The target is a putative pterin-4-alpha-carbinolamine dehydratase from bacteria. The site spans a strand, parts of the helices and nearby loops, including the end of the chain. Every structure here is predicted, and each verdict on binding is computed from the modelled interface rather than measured.

Target sequence: MATPVVLSNDDIANRLGVNSQWELKDNKLYRRLMFEDFIHAFGFMAQIAMVAEKINHHPEWANVYRTVDIYLTTHDAGGVSEKDFELLAKIEQLIGQP

Starting nanobody: EVQLLESGGGEVQPGGSLRLSCAASGFTISSYSTSWYRQAPGKQREWVSYINPRGPTDYAESVKGRFTISRDNAKNTLYLQMSSLRAEDTAVYYCAKLRPTNFVLLTEFGVDVWGQGTLVTVKP

Co-folded model of the target and the binder:
Amino acid sequence: MATPVVLSNDDIANRLGVNSQWELKDNKLYRRLMFEDFIHAFGFMAQIAMVAEKINHHPEWANVYRTVDIYLTTHDAGGVSEKDFELLAKIEQLIGQP
Amino acid sequence: EVQLLESGGGEVQPGGSLRLSCAASGFTISSYSTSWYRQAPGKQREWVSYINPRGPTDYAESVKGRFTISRDNAKNTLYLQMSSLRAEDTAVYYCAKLRPTNFVLLTEFGVDVWGQGTLVTVKP
């Protein structure tokens, strides 16, 4: 199996852009989401879990009540890779669905 | 066009009370999640309270027990009743219509339409 290539901090910054709600934290892509209530936070996590399993790339995350903290990294690569941005894009897509 | 117009701000002594109003036009306030936010001088805008179309409400920890969000559907108006006011409550207060997405976010990136703001000053 091929190990994904670790992206440089400059590449990460360019990919995120100045308006991104994600940041580089502890060498991982990080975002905190605050939903209306626990059920919406859990429902979001359940839907992302299905996506993560389909693409075989999973987040490091925690949920307290309505808050979900999400970290994306590629453990095998030792940093942020294209797989993290693939999952990031799916998360953003789900957040924006009417 | 969708508009939100805040009123009711002003100066108040510590321990005092104010009621903020937010008149909505261009949409039915009871059909969307709506929220109050505030921005103190030199600070980032922060979430204060929200109300769901079905009625559930919640509050930031810093205002819980002192602030009450409500709405009057007949007047299409959102309210924030503020009591036991403190100096740290000094800020411009904004009402907001939240995006009607499957997973509504309370951070300001979940906001569809902002009001213009009303200033609340709690004197030292």
């Amino acid at each position: 199996m091929a190990t994904p290539v670790v992206l440089s901090n400059d590449d990460i910054a360019n990919r995120l852009g100045v308006n991104s709600q994600w940041e580089l934290k502890d060498n991982k892509l990080y975002r905190r989401l605050m939903f209306e209530d626990f059920i919406h936070a859990f429902g979001f996590m359940a839907q992302i879990a299905m996506v993560a399993e389909k693409i075989n790339h999973h987040p490091e995350w925690a949920n307290v009540y309505r808050t979900v903290d999400i970290y994306l990294t590629t453990h095998d690569a030792g940093g942020v890779s294209e797989k993290d941005f693939e999952l990031l894009a799916k998360i953003e897509q789900l957040i924006g669905q009417p | 066009e969708v508009q939100l117009l805040e009123s009711g701000g002003g100066e108040v002594q510590p321990g005092g009370s104010l009621r903020l109003s937010c008149a909505a036009s261009g949409f039915t306030i009871s059909s969307y999640s709506t929220s109050w936010y505030r921005q103190a001088p030199g600070k980032q805008r922060e979430w204060v309270s929200y109300i769901n179309p079905r009625g559930p409400t919640d509050y930031a920890e810093s205002v819980k027990g002192r602030f009450t969000i409500s709405r009057d559907n007949a007047k299409n108006t959102l309210y924030l009743q503020m009591s036991s006011l403190r100096a740290e409550d000094t800020a411009v207060y904004y009402c907001a219509k939240l995006r009607p997405t499957n997973f509504v976010l309370l951070t300001e990136f979940g906001v569809d339409v902002w009001g213009q703001g009303t200033l609340v000053t709690v004197k030292p």

Numbering is sequential along each chain, not by an antibody scheme. Each variant is made from and compared with the parent, the best design so far.

What happens with leucine in place of both Asn102 and Phe103 in the binder's CDR3? The variant is predicted to bind worse. In the parent, Asn102 hydrogen-bonds to the backbone of target Gln97 and Pro98, while Phe103 sits among target Phe35, His40, Gly43, Phe44, Gln47 and Leu94. Leucine may fill that pocket poorly, but the variant has no reliable placement, and neither substitution is isolated.

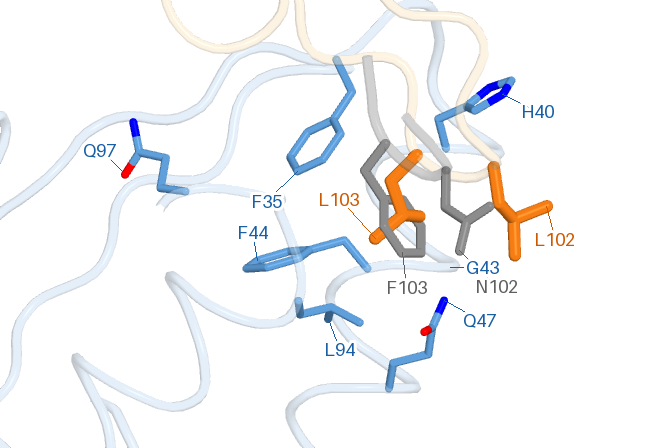
Leucine replaces Asn102 and Phe103 near target Phe35, Phe44 and Gln97, with old side chains gray, new ones orange and target residues blue. In every panel, a dashed line is a polar contact in that particular model; the text follows the consensus of the predictions, so the two can differ.

How does CDR3 fare with lysine in place of Pro100, tyrosine in place of Val104 and glutamine in place of Leu106? It underperforms badly in silico. Pro100 and Val104 only graze the target, whereas Leu106 makes a backbone hydrogen bond with target Met34 and rests against Met34, Phe35, Glu36 and Arg66. Losing that nonpolar side chain is a plausible cost, though the new contacts are uncertain.

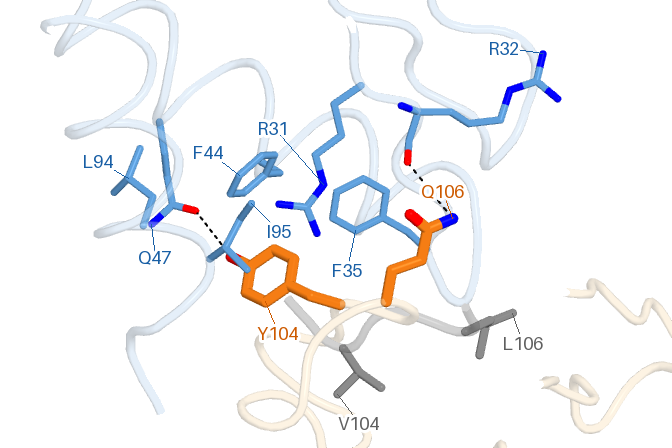
Tyrosine replaces Val104 and glutamine replaces Leu106, with target Arg31, Phe35 and Phe44 drawn.

What about glycine in place of Val104 alone? Predicted binding is worse. The valine merely brushes target Met34, Phe35 and Glu36, and the variant cannot be placed reliably, so contacts explain little. Glycine may make the loop too flexible.

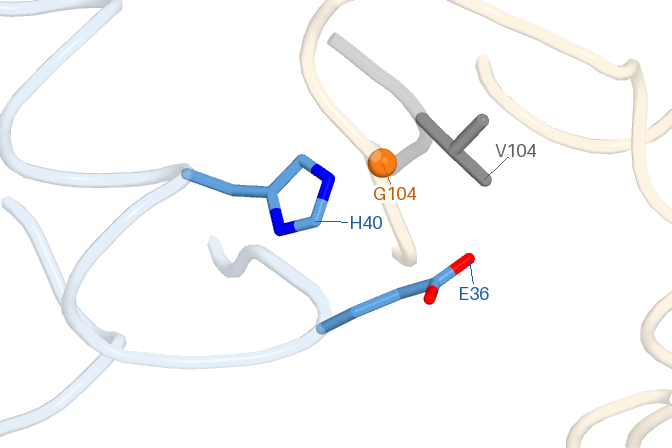
Glycine replaces Val104 beside target Glu36 and His40.

What follows from lysine in place of Thr101, tryptophan in place of Phe103 and glutamine in place of Leu106? This combination underperforms in silico. Thr101 lies against target Gln97 and Pro98 in the parent, so the contacts at the chain end, pocket and strand are all altered together. Without a trustworthy model, the blame cannot be divided.

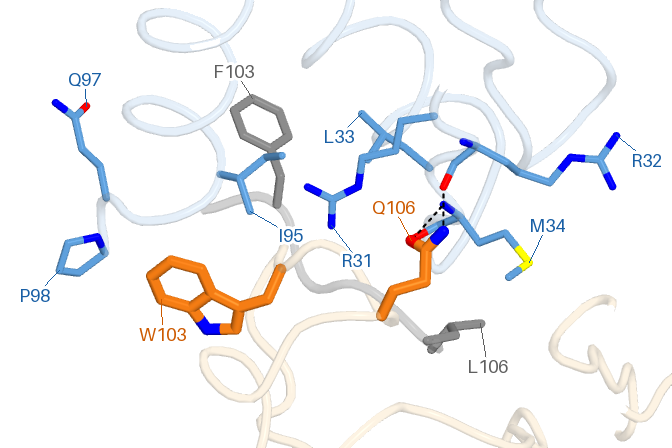
Tryptophan replaces Phe103 and glutamine replaces Leu106, with target Leu33, Met34 and Ile95 drawn.

And serine in place of Asn102, tyrosine in place of Phe103 and isoleucine in place of Leu105? The prediction is for worse binding. Leu105 nestles against the target's nonpolar Leu33, Phe35 and Ile95. Isoleucine branches closer to the backbone and might fit differently, but the new arrangement is unresolved and any of the substitutions could be responsible.

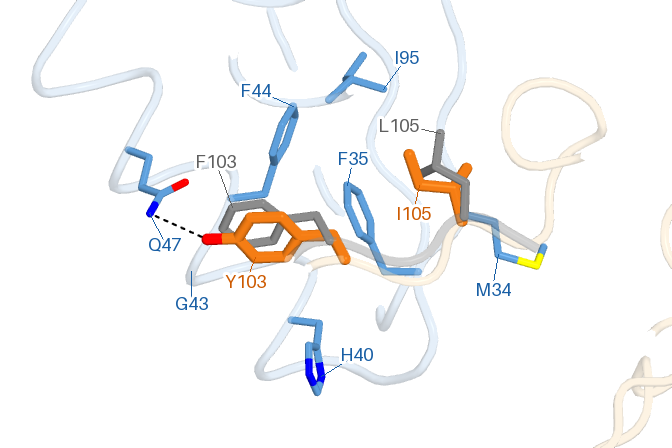
Tyrosine replaces Phe103 and isoleucine replaces Leu105 near target Phe35, Phe44 and Ile95.

What does phenylalanine in place of Leu106 do by itself? The nanobody is predicted to bind far worse. No dependable complex emerges, but since both residues are hydrophobic, the space by target Met34 and Arg66 probably suits leucine's shape better than a larger, rigid ring.

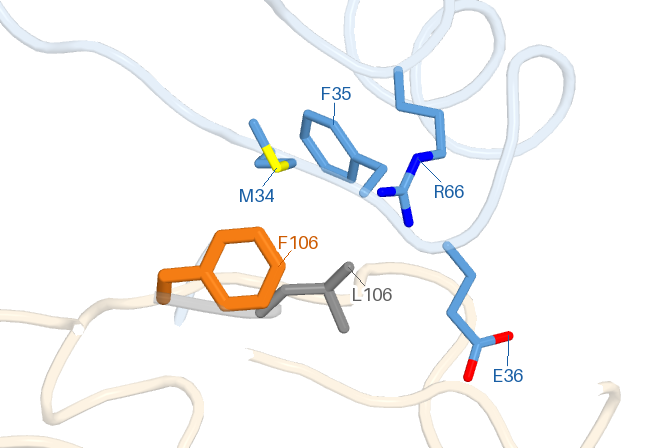
Phenylalanine replaces Leu106 beside target Met34, Phe35, Glu36 and Arg66.

How about glutamine in place of Phe103 alone? It underperforms the parent in silico. Where the glutamine would sit is unclear, but a polar amide is probably a poor substitute for a ring lying against target Phe35 and Phe44.

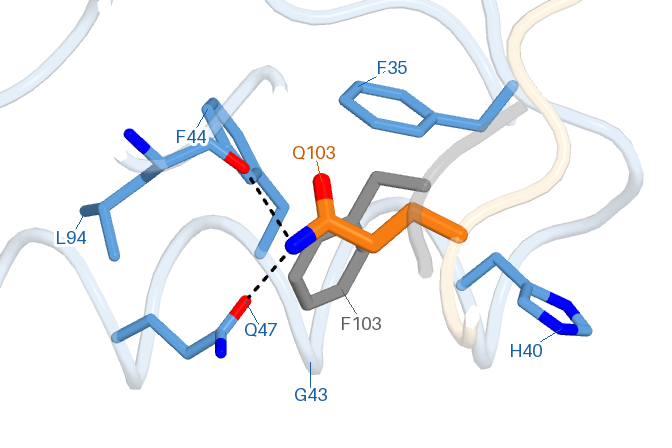
Glutamine replaces Phe103 among target Phe35, His40, Phe44 and Gln47.

What comes of arginine in place of Thr101, with leucine in place of both Asn102 and Phe103? Binding is predicted to be far worse. The drop exceeds that for the leucines alone, suggesting that in this combination arginine suits the target's chain end less well than compact threonine. The model is too uncertain to show why.

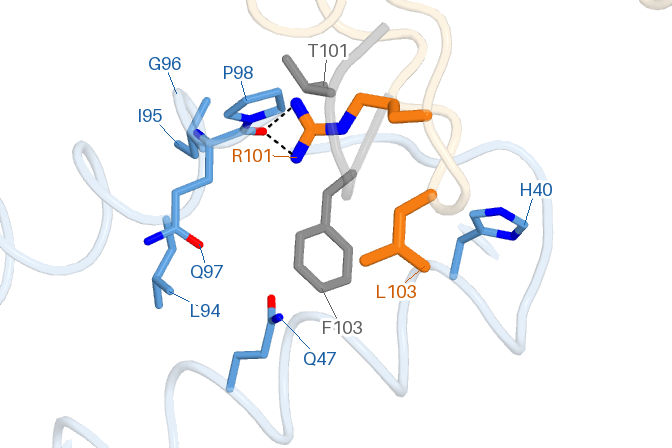
Arginine replaces Thr101 and leucine replaces Phe103, with target His40, Gln97 and Pro98 drawn.

What is the effect of aspartate in place of Phe109, further along CDR3? The variant is predicted to bind better and becomes the parent. Phenylalanine leaned on target Gln21. Aspartate keeps that contact and adds a salt bridge to target Arg31, so this polar patch seems to prefer a complementary charge to a hydrophobic ring. Binder Val104 also gains a backbone hydrogen bond with target Glu36.

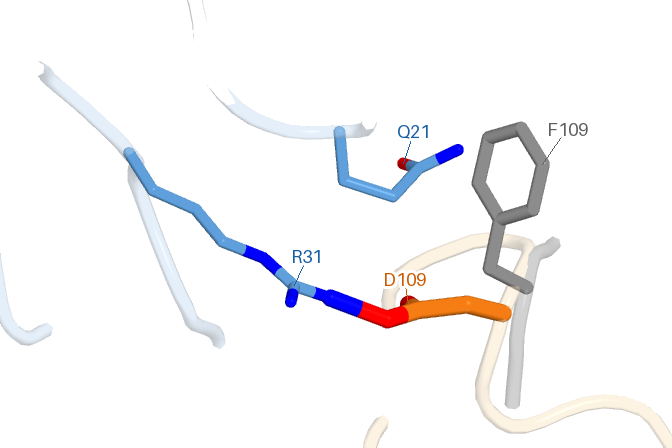
Aspartate replaces Phe109 next to target Gln21 and Arg31.

How does this parent respond to serine in place of Pro100, arginine in place of Thr101 and phenylalanine in place of Leu106? The result underperforms heavily in silico, and its contacts cannot be assigned reliably. Disturbing leucine's fit against target Met34 was already costly alone and may suffice here, although the substitutions near target Pro98 could contribute.

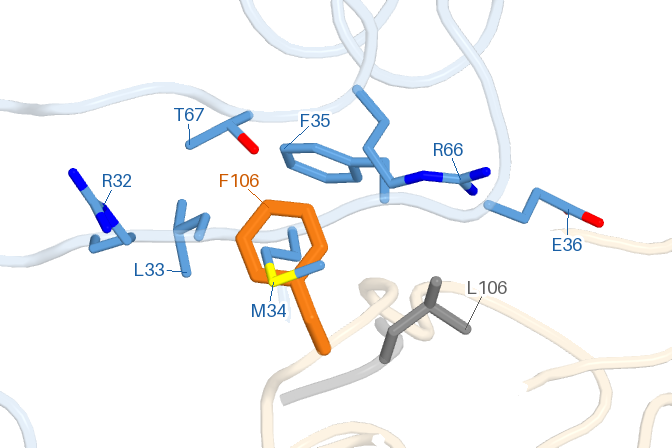
Phenylalanine replaces Leu106 near target Met34, Phe35 and Arg66, with the variant overlaid on the parent's pose.

What of tyrosine in place of Ser33 in CDR1, arginine in place of Pro56 in CDR2 and arginine in place of Asn102 in CDR3? This variant is predicted to bind far better, and all three substitutions carry forward. Ser33 scarcely reached target Glu36, while tyrosine lies against it and hydrogen-bonds to it. Pro56 had no lasting contact, but arginine forms salt bridges with target Glu36 and Asp37. Arg102 keeps the backbone bond with target Gln97 and adds hydrogen bonds to Gln47 and Gln97.

Elsewhere, binder Trp47 gains contact with target Arg66, and binder Thr101 with target Gly96. Binder Asn52 loses its hydrogen bond to Glu36, and binder Asp58 loses its hydrogen bond to target Tyr65 and its close fit against Arg66. Pairing a positive charge with the acidic loop plausibly helps, but no substitution can take sole credit.

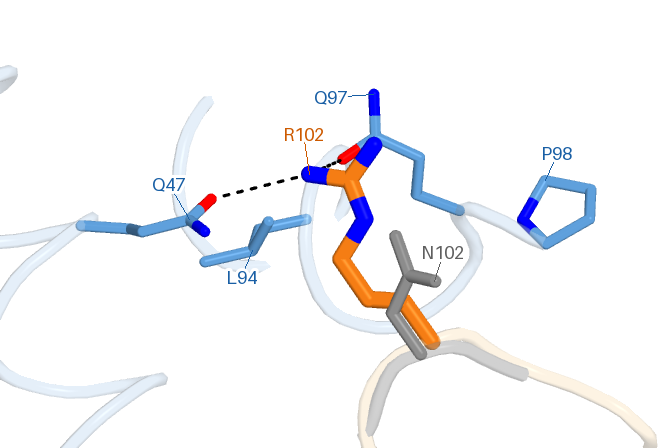
Arginine replaces Asn102 near target Gln47, Leu94, Gln97 and Pro98.

What results from aspartate in place of Arg54 in CDR2, with glycine in place of Thr101 and alanine in place of Gly110 in CDR3? In silico, it underperforms by a wide margin. Positions 54 and 110 make no persistent contact before or after. Thr101 rested on target Gly96, whereas glycine only skims Gln97 and Pro98. Binder Arg56 loses its salt bridge to target Asp37, and binder Phe103 and Leu106 part from Leu94 and Arg66 respectively, despite new contacts from binder Tyr50 and Val104. A looser CDR3 or added negative charge near the acidic loop could be responsible.

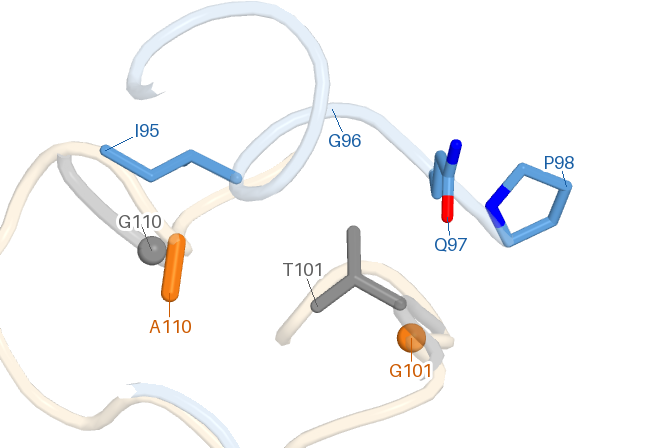
Glycine replaces Thr101 and alanine replaces Gly110, with target Ile95 through Pro98 drawn.

What if there is phenylalanine in place of Tyr33 and tyrosine in place of Phe103? The pair outperforms the parent in silico and is kept. Phe33 still touches target Glu36, without the hydrogen bond, and Tyr103 retains the pocket contacts except Leu94. Binder Asp58 regains its hydrogen bond to target Tyr65, while binder Val104 loses its backbone bond with Glu36. These exchanges do not clearly explain the gain, but they suggest that the pocket accepts either ring.

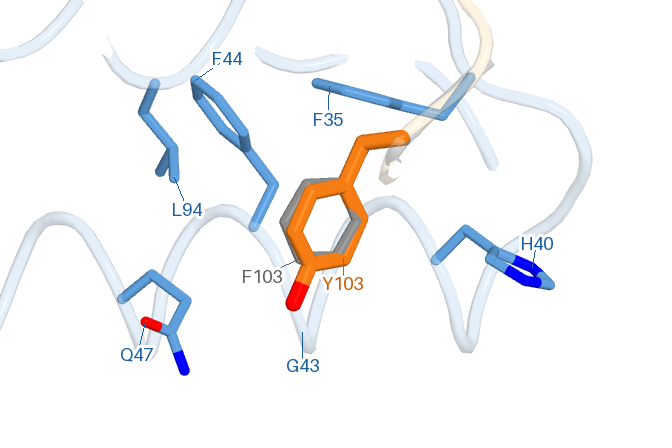
Tyrosine replaces Phe103 among target Phe35, His40, Phe44 and Gln47.

How does valine in place of Arg99 in CDR3 compare? Predicted binding is about the same, and the parent stays. Arginine made only glancing contact with target Ile95 and valine makes none that lasts, consistent with a peripheral position.

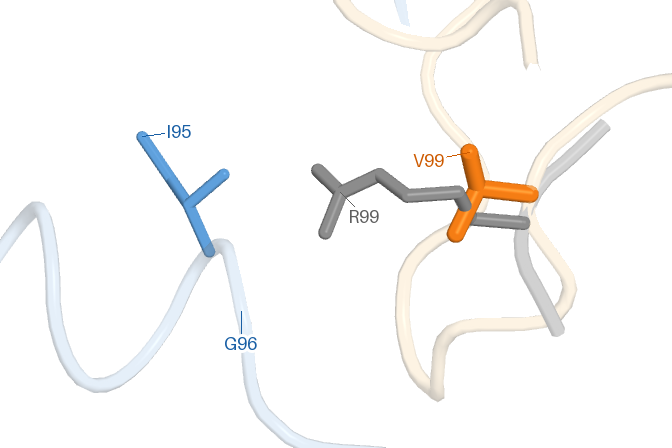
Valine replaces Arg99 near target Ile95 and Gly96.

What happens with tyrosine in place of Leu106? The variant is predicted to bind far worse. Tyrosine preserves the backbone bond with target Met34 and the contacts with Met34 and Phe35, but touches Glu36 instead of Arg66. Binder Arg56 also loses its salt bridge to Glu36, so the bulkier ring may disturb neighboring interactions.

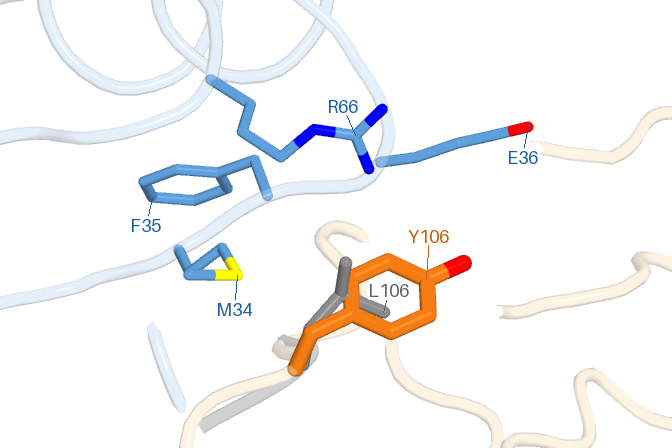
Tyrosine replaces Leu106 beside target Met34, Phe35, Glu36 and Arg66.

What about isoleucine in place of Asp58 in CDR2, leucine in place of Tyr103 and tyrosine in place of Leu106? Together they underperform severely in silico. Isoleucine cannot reproduce Asp58's hydrogen bond to target Tyr65 or its salt bridge with Arg66, position 103 loses its ring, and Tyr106 was unfavorable alone. Each may contribute, though the variant's placement is uncertain.

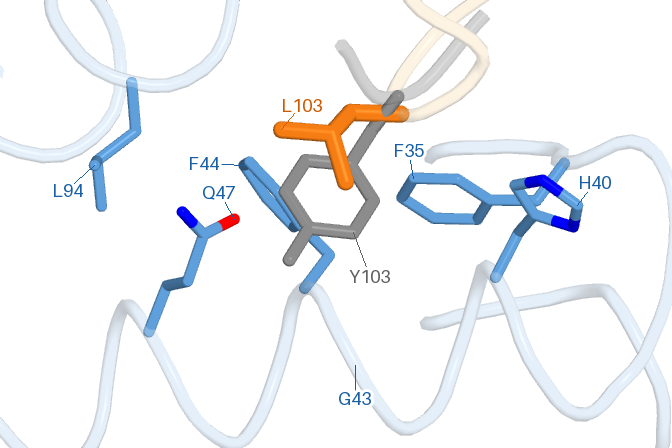
Leucine replaces Tyr103 among target Phe35, His40, Phe44 and Gln47.

The best design overall carries Phe33, Arg56, Arg102, Tyr103 and Asp109. Its interface is modelled with confidence, and it is predicted to bind far better than the starting nanobody.

Final sequence: EVQLLESGGGEVQPGGSLRLSCAASGFTISSYFTSWYRQAPGKQREWVSYINPRGRTDYAESVKGRFTISRDNAKNTLYLQMSSLRAEDTAVYYCAKLRPTRYVLLTEDGVDVWGQGTLVTVKP

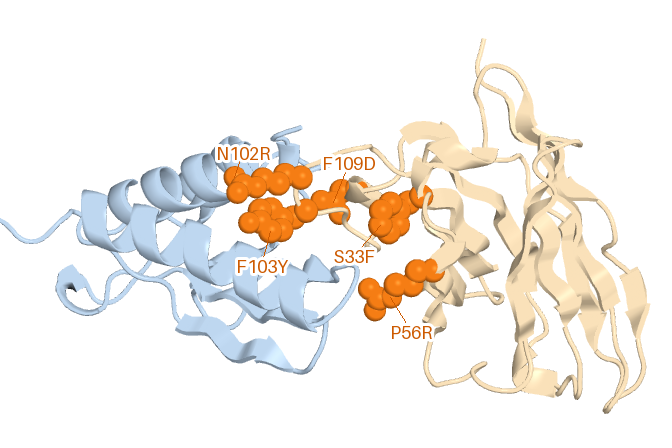
The final complex shows the target in pale blue and the binder in pale orange, with side chains that differ from the start as orange spheres.

Against this target, the predictions favor a CDR3 with a closely fitted hydrophobic center: phenylalanine or tyrosine at 103 against target Phe35 and Phe44, leucine at 105 against Leu33, and leucine at 106 against Met34. Backbone hydrogen bonds from binder positions 102 and 106 tie this loop to the target's chain end and strand. Around it they favor complementary charges, most clearly aspartate at 109 facing target Arg31. The best design also pairs its Arg56 with target Glu36 and Asp37, and its Asp58 with target Arg66, although Arg56, Arg102 and an aromatic ring at 33 are supported only as a group. The predictions argue against aromatic rings at 106, glutamine at 103 and glycine at 104 and, less certainly, against replacing Thr101 or putting leucine at 103 or glutamine at 106.